# Shaping a minibinder against the GutQ SIS domain

The target is the SIS domain of arabinose 5-phosphate isomerase GutQ from *Shigella flexneri*: AANIILHCEGKVVVSGIGKSGHIGKKIAATLASTGTPAFFVHPAEALHGDLGMIESRDVMLFISYSGGAKELDLIIPRLEDKSIALLAMTGKPTSPLGLAAKAVLDISVEREACPMHLAPTSSTVNTLMMGDALAMAVMQARGF

The starting design is a 71-residue minibinder: PSILEIILLFYRAAIKEAEKYGPEIAEQILKAFLRNARRDTRSDDPEIREAAREAVRLLEEKLREVRRRRA

Computed backbone of the complex, before any changes:
Amino acid sequence: AANIILHCEGKVVVSGIGKSGHIGKKIAATLASTGTPAFFVHPAEALHGDLGMIESRDVMLFISYSGGAKELDLIIPRLEDKSIALLAMTGKPTSPLGLAAKAVLDISVEREACPMHLAPTSSTVNTLMMGDALAMAVMQARGF
Amino acid sequence: PSILEIILLFYRAAIKEAEKYGPEIAEQILKAFLRNARRDTRSDDPEIREAAREAVRLLEEKLREVRRRRA
């Protein structure tokens, strides 16, 4: 994933469903502050086709723990039609999102599937940490 | 920088960031990164495989250290 972002000639477009949307905004801000052009797009806005800012030279980083949603069923073919590289952060790499993505970051936790041992922020922490690590790796690789 | 170098920068950054948390959260974070590194050891790209094998070593060492502190 970091390699794809490093060599992206356009922007990194970050999106996410539900709680992942807040995490996506944070990741986009971190990327931008470390020298990688990035912004957040809500999935609903992507589906409406209002964002002519997404081009074939851009990369989309989509965050969804489940990796399967009606929005993704519509977004994935559209990205393929535009030849936009898809990167995924998901807890289910075998999901539609994980299978469609060019690269996958697995954000799963061992206990999140067990309600008695659920740490509500665990997958959030994994996601934020992976976003920070991506930003730092790309920044250091560029000599920023 | 090579694919190998960027992958190692990613995993080294992950280890450094994990140190900011207590041992319970650090262990969870390291396990997540280790899962990703182990997947990368099966990559079709030999540079990715080489970087991933090194990343697995680094992550396993750090994970054992964190687990000792929790015991």

The site centers on the target helix running through Met129, Ala133 and Ala137, flanked by the target's N-terminus and a strand carrying Leu105 and Asp106. The binder covers it with its first two helices. All structures and binding effects described here are computed predictions rather than laboratory measurements. Each mutant is built on the running best and compared with it.

## Along the target's central helix

Glu17Lys leaves predicted binding about the same. The binder's Glu17 rests on target Met129, close to the like charge of target Asp132. Lysine keeps the methionine contact and forms a salt bridge with the aspartate, while other polar contacts shift along helix 2. Matching the charge is apparently not enough, and the starting design stays.

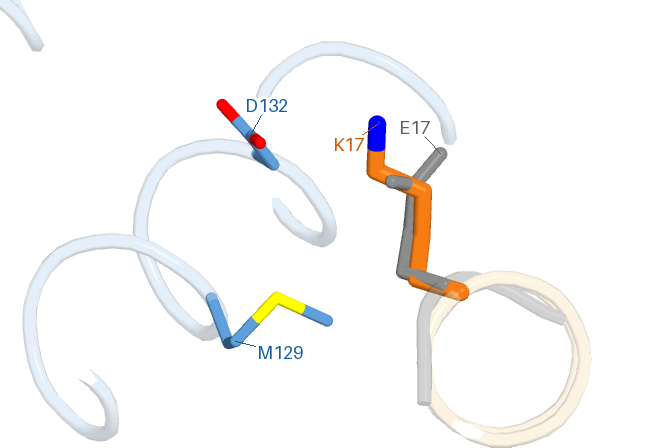
Glu17Lys, with the old side chain in gray, the new one in orange, and target Met129 and Asp132 in blue. In every panel, a dashed line is a polar contact in that particular model; only those that persist from model to model count as bonds in the text.

Leu9Met makes no appreciable predicted difference and is set aside. Either side chain sits against target Ala137, Gln140 and Ala141, suggesting that this helix 1 position accepts both branched and unbranched hydrophobic residues.

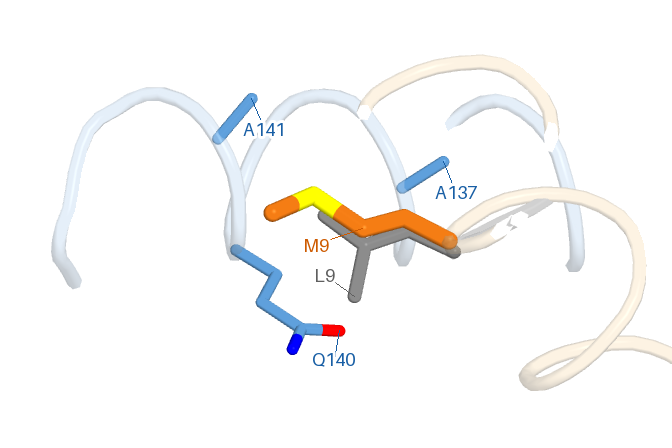
Leu9Met beside target Ala137, Gln140 and Ala141.

## Helix 2 and the polar edge

Gln28Glu + Ile29Val + Lys31Glu + Asn36Phe produces a large predicted loss. In the running best, binder Gln28 hydrogen-bonds to target Ser122 and Asn126, Ile29 touches target Val125 and Met129, Lys31 pairs with target Glu110, and Asn36 hydrogen-bonds to the backbone of target Asp106. The mutant cannot be placed reliably, so its contacts are unknown. Added negative charge near Glu110 or a lost backbone bond could hurt, but the replacements cannot be judged separately.

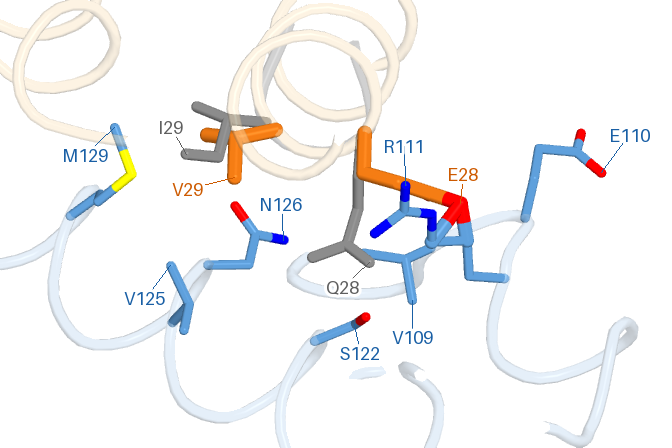
Gln28Glu and Ile29Val, with target residues including Glu110, Ser122, Val125, Asn126 and Met129.

For Ile3Ala + Gln28Glu + Ala32Ser + Arg39Ser, the result is a predicted loss. Binder Glu28 gives up the glutamine's hydrogen bonds and lies against target Ala113, near the negative Glu110. Binder Ser32 hydrogen-bonds to target Asn126 and the Asp106 backbone, where alanine simply rested on Asn126. Position 3 still only grazes target Asn3, and position 39 loses its faint touch on target Val104. The new bonds apparently fail to offset the combined cost, and the mutant is dropped.

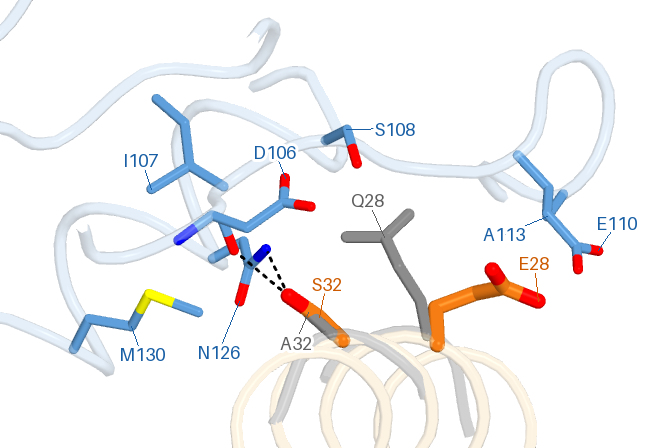
Gln28Glu and Ala32Ser, with target residues including Asp106, Glu110, Ala113 and Asn126.

Arg35Phe is predicted to be roughly neutral. The binder's arginine forms a salt bridge with target Asp106 and hydrogen-bonds to Ser108, whereas phenylalanine just leans on Asp106. Binder Arg39 takes over the salt bridge, which may cushion the exchange. Arg35 stays.

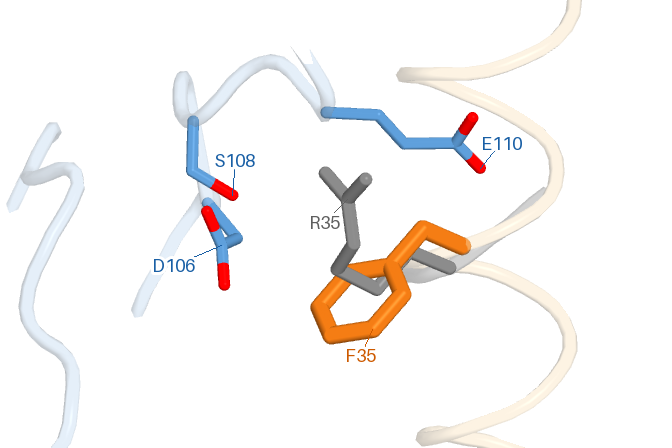
Arg35Phe near target Asp106, Ser108 and Glu110.

With Gln28Glu alone, predicted binding holds steady, and the running best is unchanged. The hydrogen bonds to target Ser122 and Asn126 disappear, leaving glutamate scarcely in contact with Asn126. Those bonds seem dispensable, and this replacement by itself does not account for the earlier losses.

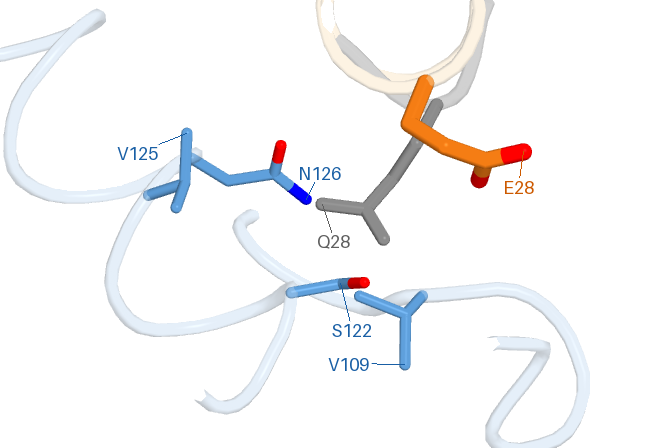
Gln28Glu with target Val109, Ser122, Val125 and Asn126.

Asn36Tyr brings a large predicted loss and is discarded. The binder's asparagine fits against target Leu105 and Asp106 and hydrogen-bonds to the latter's backbone. With tyrosine, no dependable binding arrangement emerges. A small amide suits an exposed strand backbone, and a bulky ring probably cannot fit the same way. Asn36Phe may have posed a similar problem in the earlier combination.

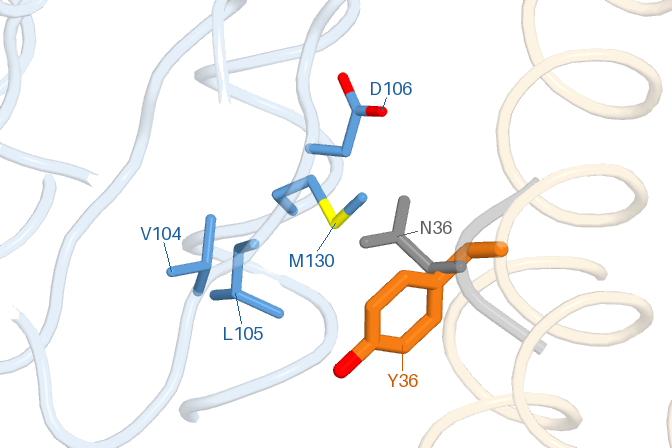
Asn36Tyr beside target Val104, Leu105, Asp106 and Met130.

## Around helix 1

Ile7Met yields a predicted gain and becomes the running best. Neither side chain makes lasting contact with the target, and the salt bridge from binder Arg35 to target Asp106 drops out. The contacts do not explain this result.

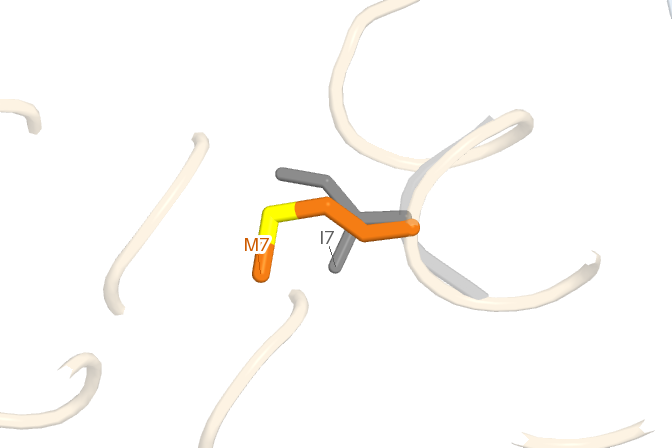
Ile7Met, with no target residue near enough to be drawn.

Glu17Leu gives a predicted gain and is carried forward. It removes a negative charge beside target Asp132, and the leucine nestles against target Met129, Asp132, Ala133 and Met136. Binder Ile6 also picks up target Ala137, and binder Ala13 reaches target Met136. Lysine relieved the same repulsion without benefit, so the likelier explanation is leucine's fit to this mostly nonpolar patch.

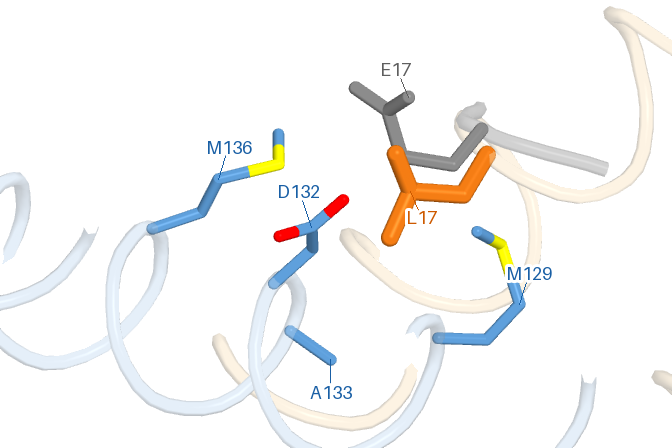
Glu17Leu among target Met129, Asp132, Ala133 and Met136.

## Beside the target's strand and loop

Arg39Tyr registers neither a predicted gain nor a loss. The binder trades arginine's hydrogen bond to the backbone of target Val104 for a tyrosine that touches and hydrogen-bonds to target Asp106. The exchange looks even, and Arg39 remains.

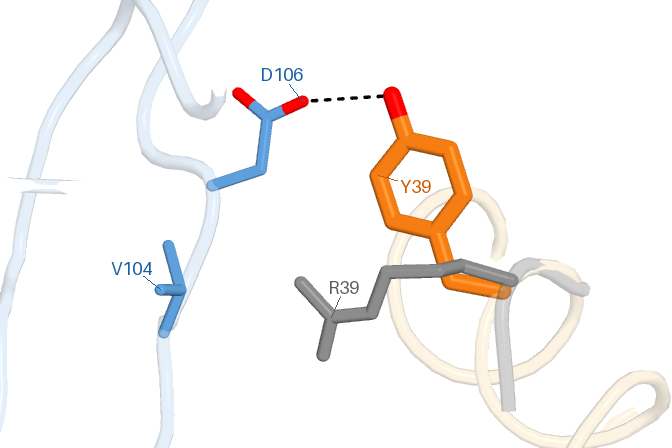
Arg39Tyr next to target Val104 and Asp106.

Arg35Phe, now alongside Met7 and Leu17, again leaves the prediction essentially level. Hydrogen bonds to target Ser108 give way to ring contact with Asp106. Elsewhere, binder Glu24 meets target Met116, while Leu17 parts from target Met129 and Lys31 loses its salt bridge to target Glu110. These polar contacts appear negotiable, but the replacement is not kept.

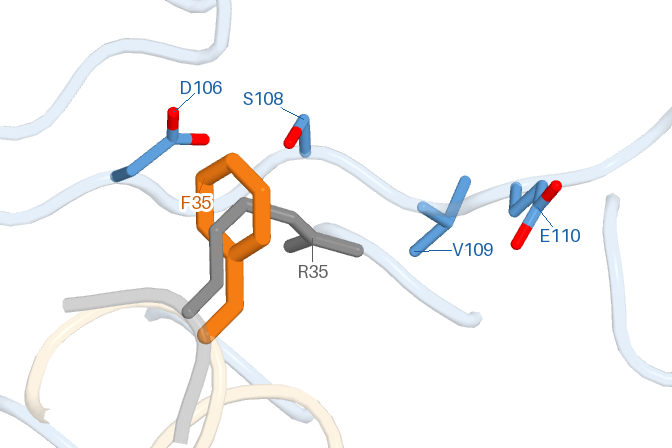
Arg35Phe with target Asp106, Ser108, Val109 and Glu110.

Repeating Gln28Glu on this running best causes no real predicted change. Glutamine's hydrogen bond to target Asn126 is exchanged for glutamate's contact and hydrogen bond with target Ser122. Either polar residue seems acceptable, and Gln28 stays.

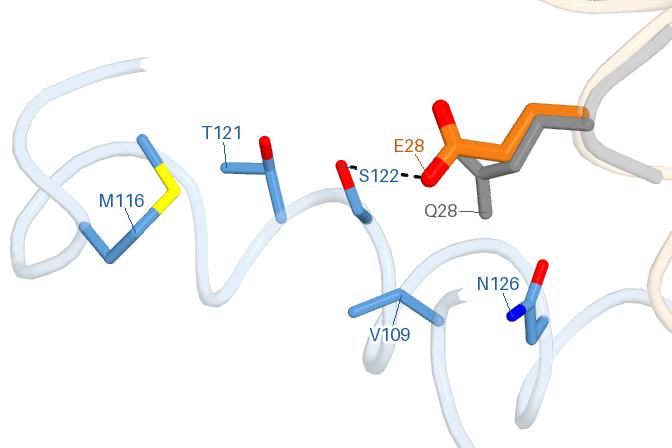
Gln28Glu near target residues including Met116, Thr121, Ser122 and Asn126.

## The N-terminal patch and the middle of helix 2

Pro1Tyr + Ile6Trp + Gln28Leu + Phe33Ile leads to a large predicted loss and is rejected. Beforehand, binder Pro1 touches target Leu6 and Ala141, Ile6 meets target Ala2, Asn3 and Ala137, and Gln28 bonds to target Asn126. Binder Phe33 covers target Met129, Met130 and Ala133. The mutant's placement is too uncertain to read contacts from. Large rings may crowd the N-terminal patch, or isoleucine may underfill the space left by Phe33, but no single cause is isolated.

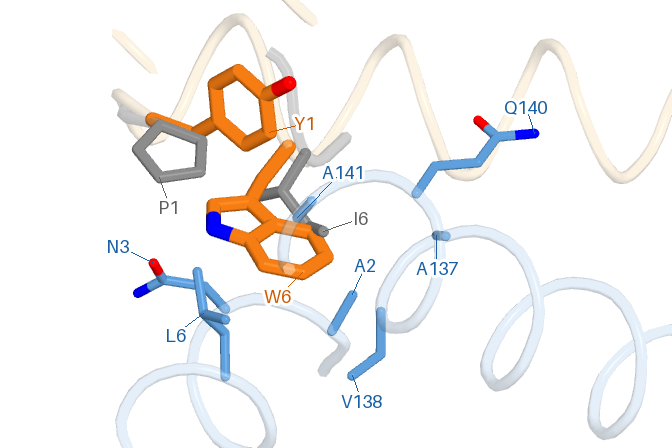
Ile6Trp and Pro1Tyr, with target residues including Ala2, Asn3, Leu6, Ala137 and Ala141.

Ile3Glu + Ile6Val + Ile25Thr + Ala32Met delivers a predicted gain and takes over as the running best. Where binder Ala32 touched only target Asn126, methionine also reaches target Ile107 and Met130. Binder Glu3 still meets target Asn3, Val6 keeps target Ala2 and Asn3 but loses Ala137, and position 25 still just brushes target Val125.

Binder Phe10 meanwhile shifts from target Leu105 toward Met130 and Ala137, while binder Ala13 and Leu17 lose target Ala133 and Met129, respectively. Methionine's longer hydrophobic reach is a plausible contributor, although the gain belongs to the four replacements together.

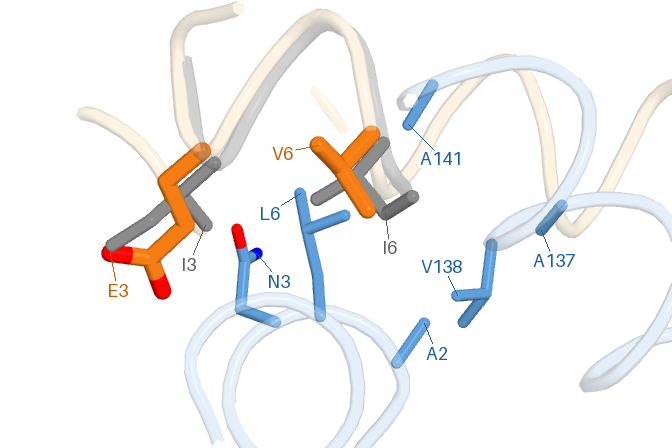
Ile6Val and Ile3Glu, with target residues including Ala2, Asn3, Leu6 and Ala137.

## The whole interface

The overall best design carries Ile3Glu + Ile6Val + Ile7Met + Glu17Leu + Ile25Thr + Ala32Met. It shows a large predicted gain over the start, with a confidently modelled interface.

Its sequence is: PSELEVMLLFYRAAIKLAEKYGPETAEQILKMFLRNARRDTRSDDPEIREAAREAVRLLEEKLREVRRRRA

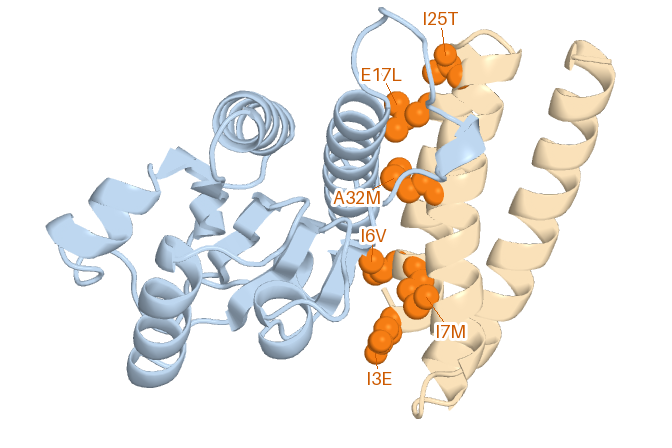
The final complex, with the target in pale blue, the binder in pale orange, and side chains that differ from the start as orange spheres.

The predictions favor a hydrophobic face along the target's central helix, supplied here by binder Leu9, Phe10, Leu17, Ile29, Met32 and Phe33. Position 17 does better with leucine than with either charged residue tried, while position 9 takes leucine or methionine. Methionine is also favored at position 7, for unclear reasons, and at position 32 as part of a combination.

Against the target's strand, the predictions favor a compact side chain that can bond to the backbone, as binder Asn36 does. Binder positions 28, 35 and 39 are more forgiving, and rearranging their polar contacts with single replacements brings no predicted gain. The clearest thing to avoid is an aromatic ring at position 36. Large rings at positions 1 and 6, loss of Phe33 and several acidic residues near target Glu110 also deserve caution, though that evidence comes only from combined replacements.